The target is the co-chaperonin GroES from Caldicellulosiruptor saccharolyticus.

Target sequence: MKIRPIGDRILIKFKEREEVTKSGIVLPDTVKEKPQIAEVIEVGPGGIVDGEKVEMVVKKGDKVIVSKYAGTEIKIDGEEYTIIRQDDVLAIIED

Starting binder: SERERGYEAQLADYIEQARRIPMSEDDYEEIKIYQFAVFIQNGMSQKEARRRVREYIREIRRAQQ

The two are predicted to dock like this:
Amino acid sequence: MKIRPIGDRILIKFKEREEVTKSGIVLPDTVKEKPQIAEVIEVGPGGIVDGEKVEMVVKKGDKVIVSKYAGTEIKIDGEEYTIIRQDDVLAIIED
Amino acid sequence: SERERGYEAQLADYIEQARRIPMSEDDYEEIKIYQFAVFIQNGMSQKEARRRVREYIREIRRAQQ
Repeated sequence: MKIRPIGDRILIKFKEREEVTKSGIVLPDTVKEKPQIAEVIEVGPGGIVDGEKVEMVVKKGDKVIVSKYAGTEIKIDGEEYTIIRQDDVLAIIED
Repeated sequence: SERERGYEAQLADYIEQARRIPMSEDDYEEIKIYQFAVFIQNGMSQKEARRRVREYIREIRRAQQ
């Protein structure tokens, strides 16, 4: 089954957080909440959303940092995904 | 501030680990991504987050020598 987001919505999948790198480096957790990083699975077409024209800048395959507690979780065939709005994306991770 | 103390504690932890554990380039990349996300989620601008991450990696590499 494939999900097609509408408007400025984006389908993402949160990456399971690794607390230890492959070499055994422990990522320090002295900040109260761990960051939420996700991969963009599908992107809506944008257009007029709530009376404003929205141009989508996020692309399928991007890694994104998302606002805490953003979006609505859905489960498809035992896999968890989240639907967010583009405004919930704080940053796109680039090399 | 308390947030800056948390950041300083994170860096100190990385430095201590760097004195004990050899790090690969893949380890540095994972640290970069994690720290960038920490800084962004706590309100730092993208420009400052990138600069701060570069400083972190520099200090960690220094401890590896």

None of these binders has been made or assayed, so every structure and every effect on binding is a prediction.

## Variant 1: position 41

Threonine in place of Gln41, in the binder's second helix, is predicted to be very helpful. The starting design has no reliable placement on GroES, whereas this variant docks with Thr41 against the target's Glu33 and Pro35. A short, branched side chain may fit this spot better than a long, flexible amide. The variant becomes the reference, the best design so far, on which further mutations are made and judged.

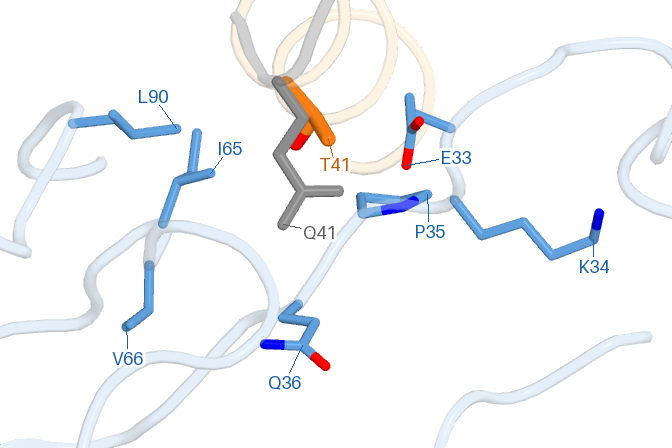
Threonine (new, orange) in place of Gln41 (old, gray), with target residues including Glu33, Pro35 and Ile65 in blue. Dashes in these pictures mark polar contacts in a single prediction; the discussion ignores those that don't recur across predictions.

## Variant 2: positions 10, 27 and 38

Valine in place of Gln10, asparagine in place of Asp27 and glutamate in place of Val38 are together predicted to be very harmful. In the reference, Gln10 hydrogen-bonds to the backbone of target Pro28, Asp27 hydrogen-bonds to target Thr21 and Ser23, and Val38 rests on target Val31 and Pro35. The variant no longer docks convincingly. A charge against that nonpolar patch is one plausible cause, but any of the mutations could contribute.

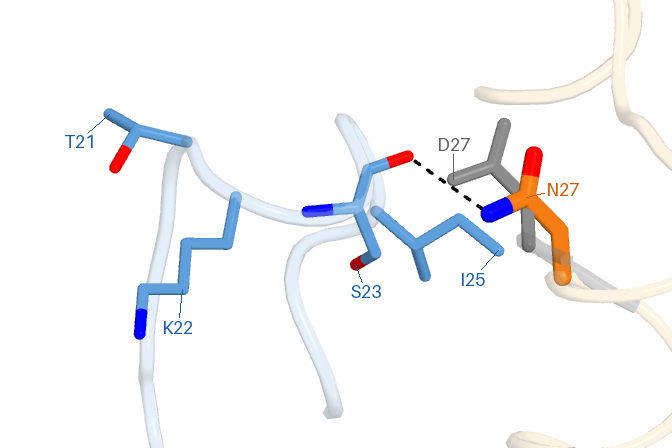
Asparagine in place of Asp27, beside target Thr21, Ser23 and Ile25.

## Variant 3: positions 24 and 30

Combining threonine in place of Ser24 with serine in place of Glu30 is predicted to be helpful. Binder loop position 24 only grazes target Ser23 with either residue. In the second helix, Glu30 lies against target Thr21 but close to the like charge of target Glu18; serine removes the repulsion and hydrogen-bonds to Glu18. That is the likelier source of the gain, though it is not isolated. Both mutations enter the reference.

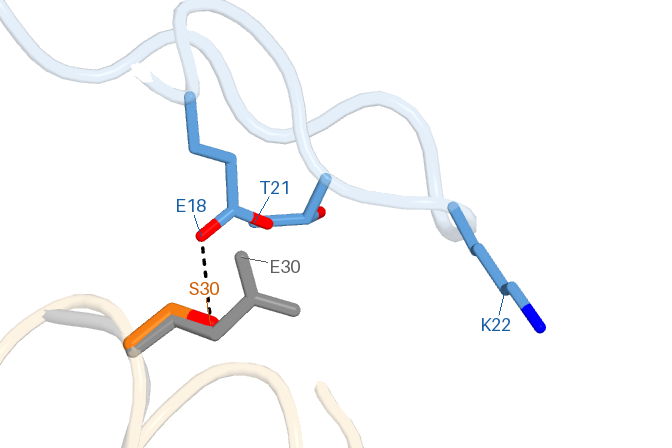
Serine in place of Glu30, with target Glu18, Thr21 and Lys22.

## Variant 4: positions 13, 34 and 38

Glutamate in place of Asp13, arginine in place of Tyr34 and methionine in place of Val38 make a set that is predicted to be harmful. Binder positions 13 and 38 keep their partners. Arg34 gains hydrogen bonds to the target backbone, but loses tyrosine's contact with target Pro35 and brings a positive charge near target Arg17. Those costs may outweigh the new bonds, and the reference stands.

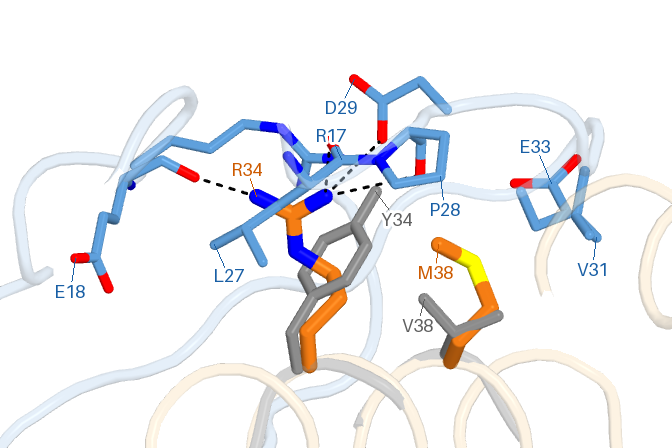
Arginine in place of Tyr34 and methionine in place of Val38, near target Arg17, Leu27, Pro28 and Val31.

## Variant 5: positions 14 and 37

Leucine in place of Tyr14, paired with lysine in place of Ala37, is predicted to be strongly harmful. In the reference, Tyr14 touches target Pro28, and Ala37 nestles among target Pro35, Ile37 and Ile65. The variant has no dependable bound structure. A long, charged lysine probably fits poorly into that hydrophobic site, although losing the aromatic ring may also matter.

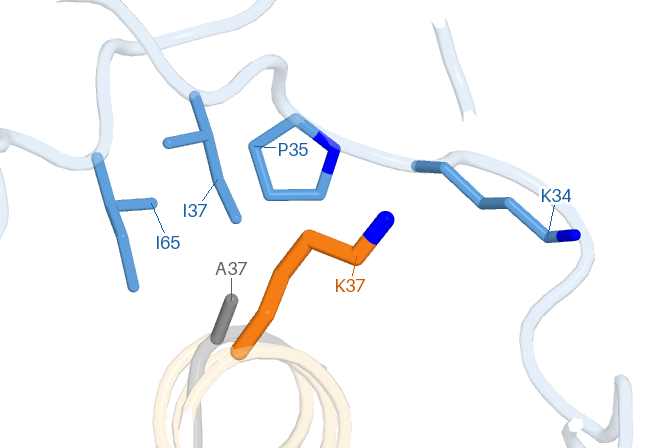
Lysine in place of Ala37, among target Lys34, Pro35, Ile37 and Ile65.

## Variant 6: positions 10, 14 and 36

With methionine in place of Gln10, glutamine in place of Tyr14 and tyrosine in place of Phe36, the predicted effect is harmful. Met10 still touches target Pro28, but its side chain cannot donate glutamine's hydrogen bond, and it loses target Val31. Gln14 adds a bond to the backbone of target Val26, while Tyr36 stays on target Ile65. The losses at position 10 may tip the balance.

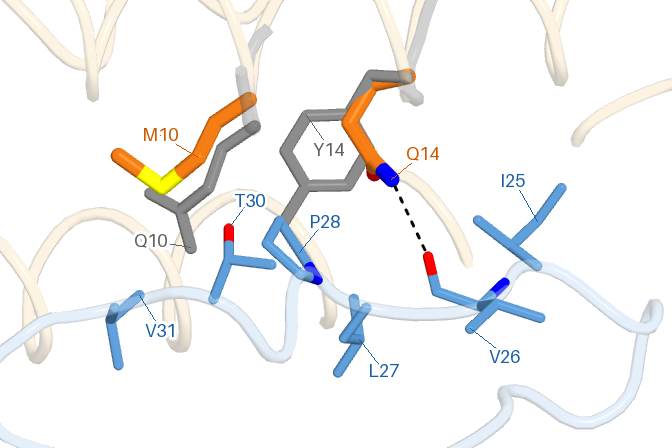
Glutamine in place of Tyr14 and methionine in place of Gln10, along target Val26, Pro28 and Val31.

## Variant 7: position 27

Serine in place of Asp27, early in the second helix, is predicted to be very harmful. Serine still hydrogen-bonds to target Thr21 and Ser23, while its packing shifts from target Ile25 to Thr21. So modest a change hardly explains the size of the loss. Perhaps a charged carboxylate holds these hydroxyl-bearing residues better than a neutral group can.

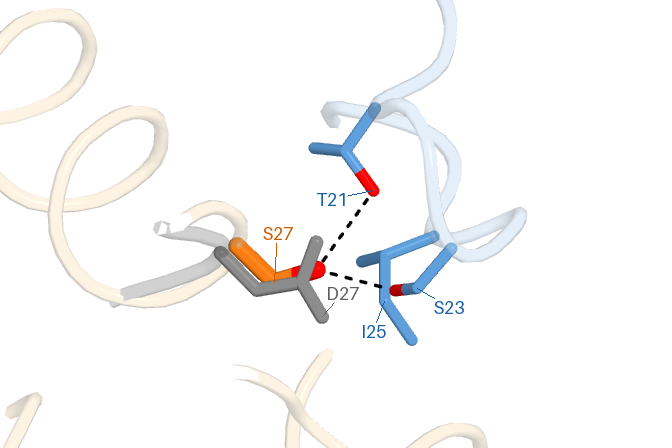
Serine in place of Asp27, with target Thr21, Ser23 and Ile25.

## Variant 8: position 41

Tyrosine in place of Thr41 is predicted to be harmful. The ring retains threonine's contacts with target Glu33 and Pro35 and also reaches target Lys34, Ile65 and Lys68. Touching more of the target is therefore no guarantee of improvement. The contacts show no obvious penalty, though the bulk may keep the helix from seating comfortably.

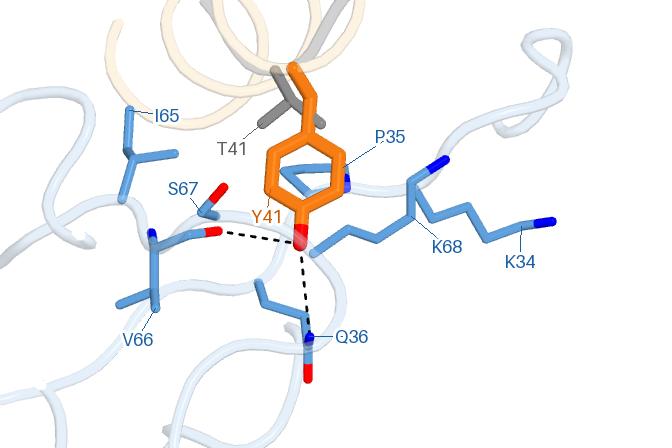
Tyrosine in place of Thr41, near target Lys34, Pro35, Ile65 and Lys68.

## Variant 9: positions 38 and 46

Tryptophan in place of Val38 and methionine in place of Gln46 are jointly predicted to be very harmful. No trustworthy docking remains. In the reference, Val38 sits directly on target Val31 and Pro35, whereas Gln46, in the third helix, only brushes target Leu90 and Ala91. Crowding by the large indole ring is thus the more likely explanation.

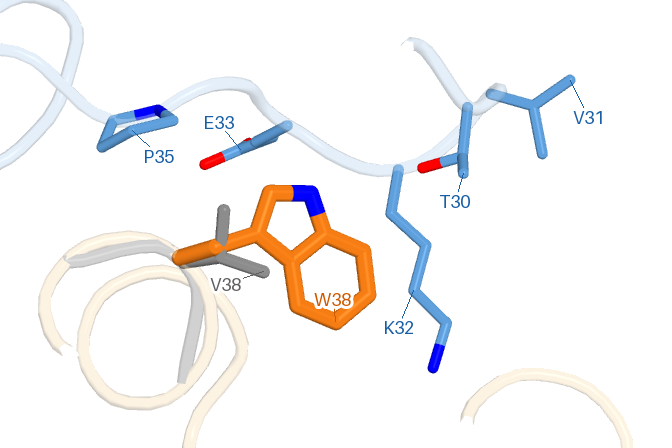
Tryptophan in place of Val38, beside target Val31, Glu33 and Pro35.

## Variant 10: position 41

Glutamine in place of Thr41, a return to the starting residue, is predicted to be harmful. In this background the binder does dock, and Gln41 hydrogen-bonds to the backbone of target Gln36 and Val66. However, it leaves target Glu33, and the binder's Asn42 loses its bond to the Glu33 backbone. As with tyrosine, the inference is that a longer side chain seats this helix less well. Threonine stays.

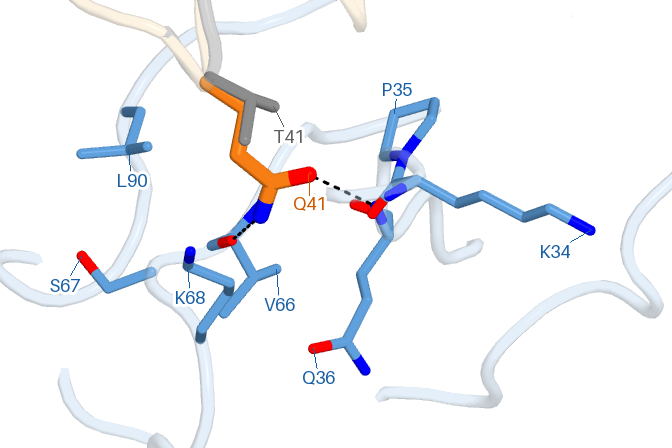
Glutamine in place of Thr41, with target Pro35, Gln36, Val66 and Lys68.

## Variant 11: position 17

In the first helix, isoleucine in place of Gln17 is predicted to be severely harmful. Gln17 lies against target Val26 and hydrogen-bonds to its backbone, and without it the binder finds no reliable position. Isoleucine might seem a natural partner for valine, but its side chain cannot satisfy a polar backbone group, which appears to be the important job here.

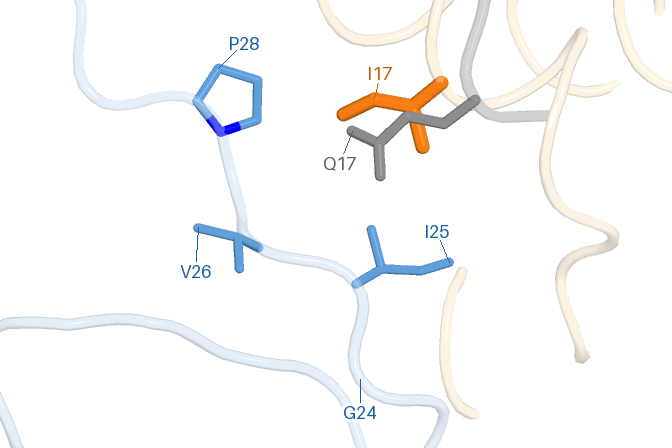
Isoleucine in place of Gln17, near target Ile25, Val26 and Pro28.

## Variant 12: position 13

Threonine in place of Asp13, also in the first helix, is predicted to be helpful. Both residues touch target Pro28, and the binder's neighboring Tyr14 now reaches target Leu27. Threonine's methyl group and lack of charge plausibly suit the nonpolar proline ring better than a carboxylate does. The mutation is carried forward.

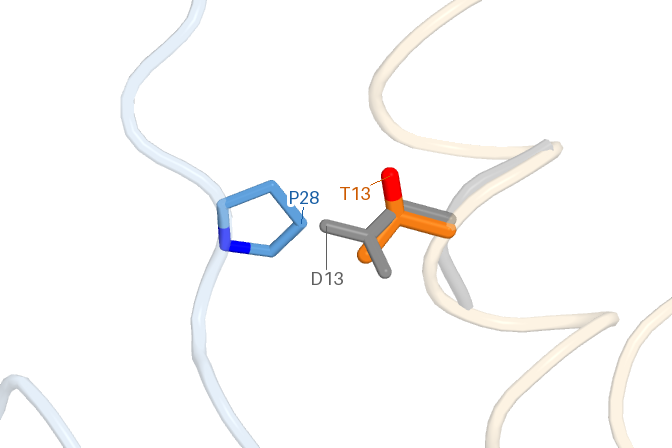
Threonine in place of Asp13, next to target Pro28.

## Variant 13: positions 21, 24 and 30

Leucine in place of Ile21, serine in place of Thr24 and glutamate in place of Ser30 are predicted to be harmful as a group. Leu21 keeps the contact with target Ile25, and position 24 loses its faint touch on target Ser23. Glu30 bonds to the backbone of target Lys22 but gives up serine's bond to target Glu18. This agrees with variant 3, again without isolating position 30.

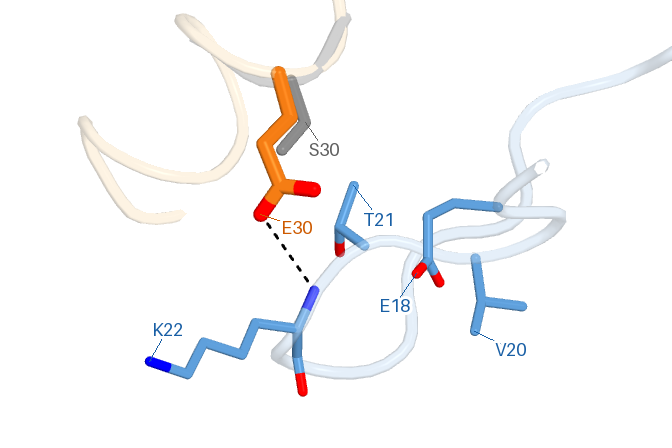
Glutamate in place of Ser30, with target Glu18, Thr21 and Lys22.

## Variant 14: positions 6, 7 and 28

Glutamate in place of Gly6, together with phenylalanine in place of both Tyr7 and Tyr28, is predicted to be helpful. Gly6 offers only a backbone hydrogen bond to target Thr30, whereas Glu6 lies against target Val31 and bonds to the backbone of target Lys32. Replacing glycine may also steady the first helix. Phe7 preserves the contact with target Val31, and binder position 28 has no lasting target contact either way. All three mutations join the reference.

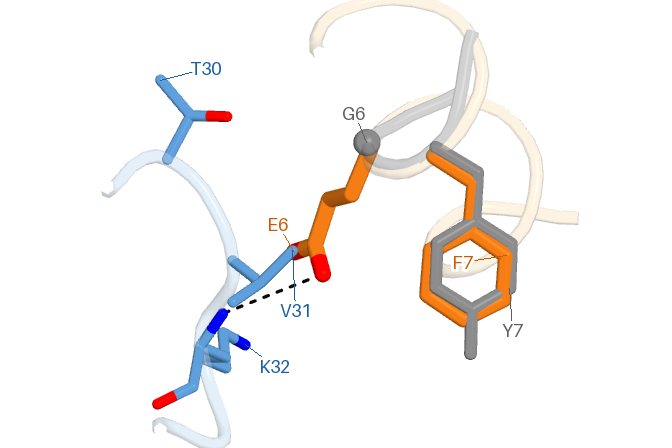
Glutamate in place of Gly6 and phenylalanine in place of Tyr7, beside target Thr30, Val31 and Lys32.

## Variant 15: position 6

Asparagine in place of Glu6 is predicted to be harmful. The contacts with target Val31 and Lys32 disappear, and nothing persistent replaces them. Asparagine is probably too short to span the gap, and it is also less suited to a helix. This single mutation supports a contribution from Glu6 itself.

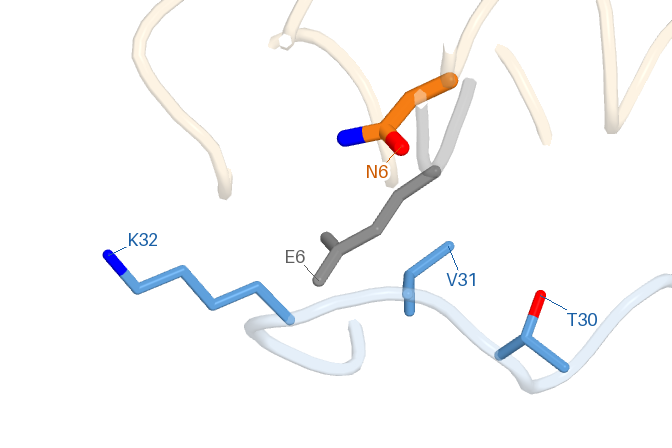
Asparagine in place of Glu6, with target Thr30, Val31 and Lys32.

## Variant 16: positions 7, 21 and 29

Asparagine in place of Phe7, with valine in place of both Ile21 and Glu29, is predicted to be very harmful. Val21 still meets target Ile25, and position 29 loses only a marginal contact with target Asp95. Asn7, however, lets go of target Val31. The binder's Glu6 also loses its contacts, and Gln10 its bond to target Pro28, suggesting that the aromatic ring helps hold this part of the first helix on the target.

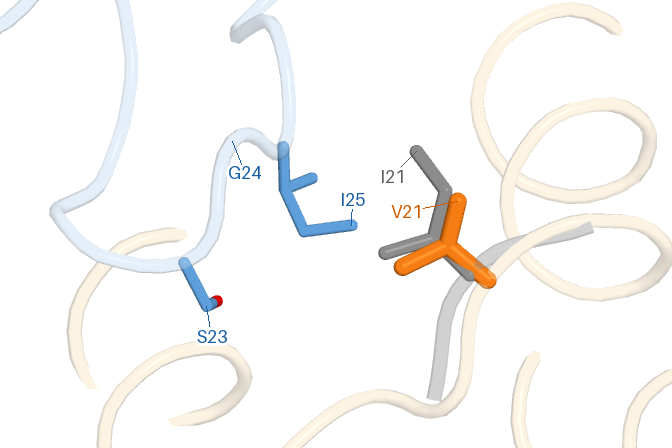
Valine in place of Ile21, near target Ser23, Gly24 and Ile25.

## Variant 17: position 42

Lysine in place of Asn42, in the second helix, is predicted to be harmful. Asparagine rests on target Glu33 and hydrogen-bonds to its backbone; lysine forms a salt bridge with it instead. Meanwhile, binder Glu6 loses its bond to target Lys32, and Gln10 slips off target Val31. A flexible charge pair apparently does not repay these losses, so Asn42 remains.

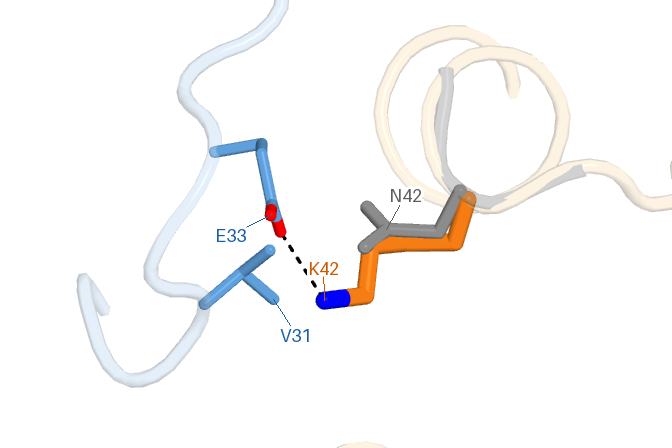
Lysine in place of Asn42, with target Val31 and Glu33.

## What this target wants from a binder

The best design is variant 14, predicted to be far better than the start. Its new residues are Glu6, Phe7, Thr13, Thr24, Phe28, Ser30 and Thr41.

Final binder: SEREREFEAQLATYIEQARRIPMTEDDFESIKIYQFAVFITNGMSQKEARRRVREYIREIRRAQQ

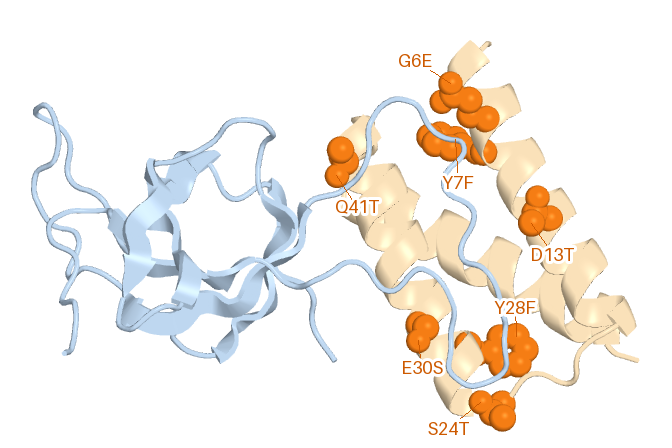
The final complex, with GroES in pale blue, the binder in pale orange and side chains that differ from the start as orange spheres.

The predictions favor a binder that holds the target's long loop, from Arg17 to Pro35, with two helices. Polar side chains should reach the loop's backbone: binder Glu6, Gln10, Gln17, Tyr34 and Asn42 all do so. Aspartate is favored at binder position 27, facing target Thr21 and Ser23, and a small neutral hydrogen-bond donor appears to suit position 30, facing target Glu18.

Nonpolar contacts complete the modelled interface. The favored design has an aromatic ring at position 7 against target Val31, and Thr13, Tyr14 and Tyr34 around target Pro28. Compact residues at 37, 38 and 41 surround target Pro35. Binder Ile21 and Met23 cover target Ile25, while Ile33, Phe36 and Ile40 cover the patch formed by target Ile65, Leu90, Ala91 and Ile93, although their preferences are little explored.

The predictions argue against longer or bulkier residues at position 41, and against trading hydrogen bonds to the target backbone for hydrophobic side chains or a salt bridge. More tentatively, since those mutations come in groups, they discourage bulk or charge at 37 and 38, and like charges beside target Arg17 and Glu18.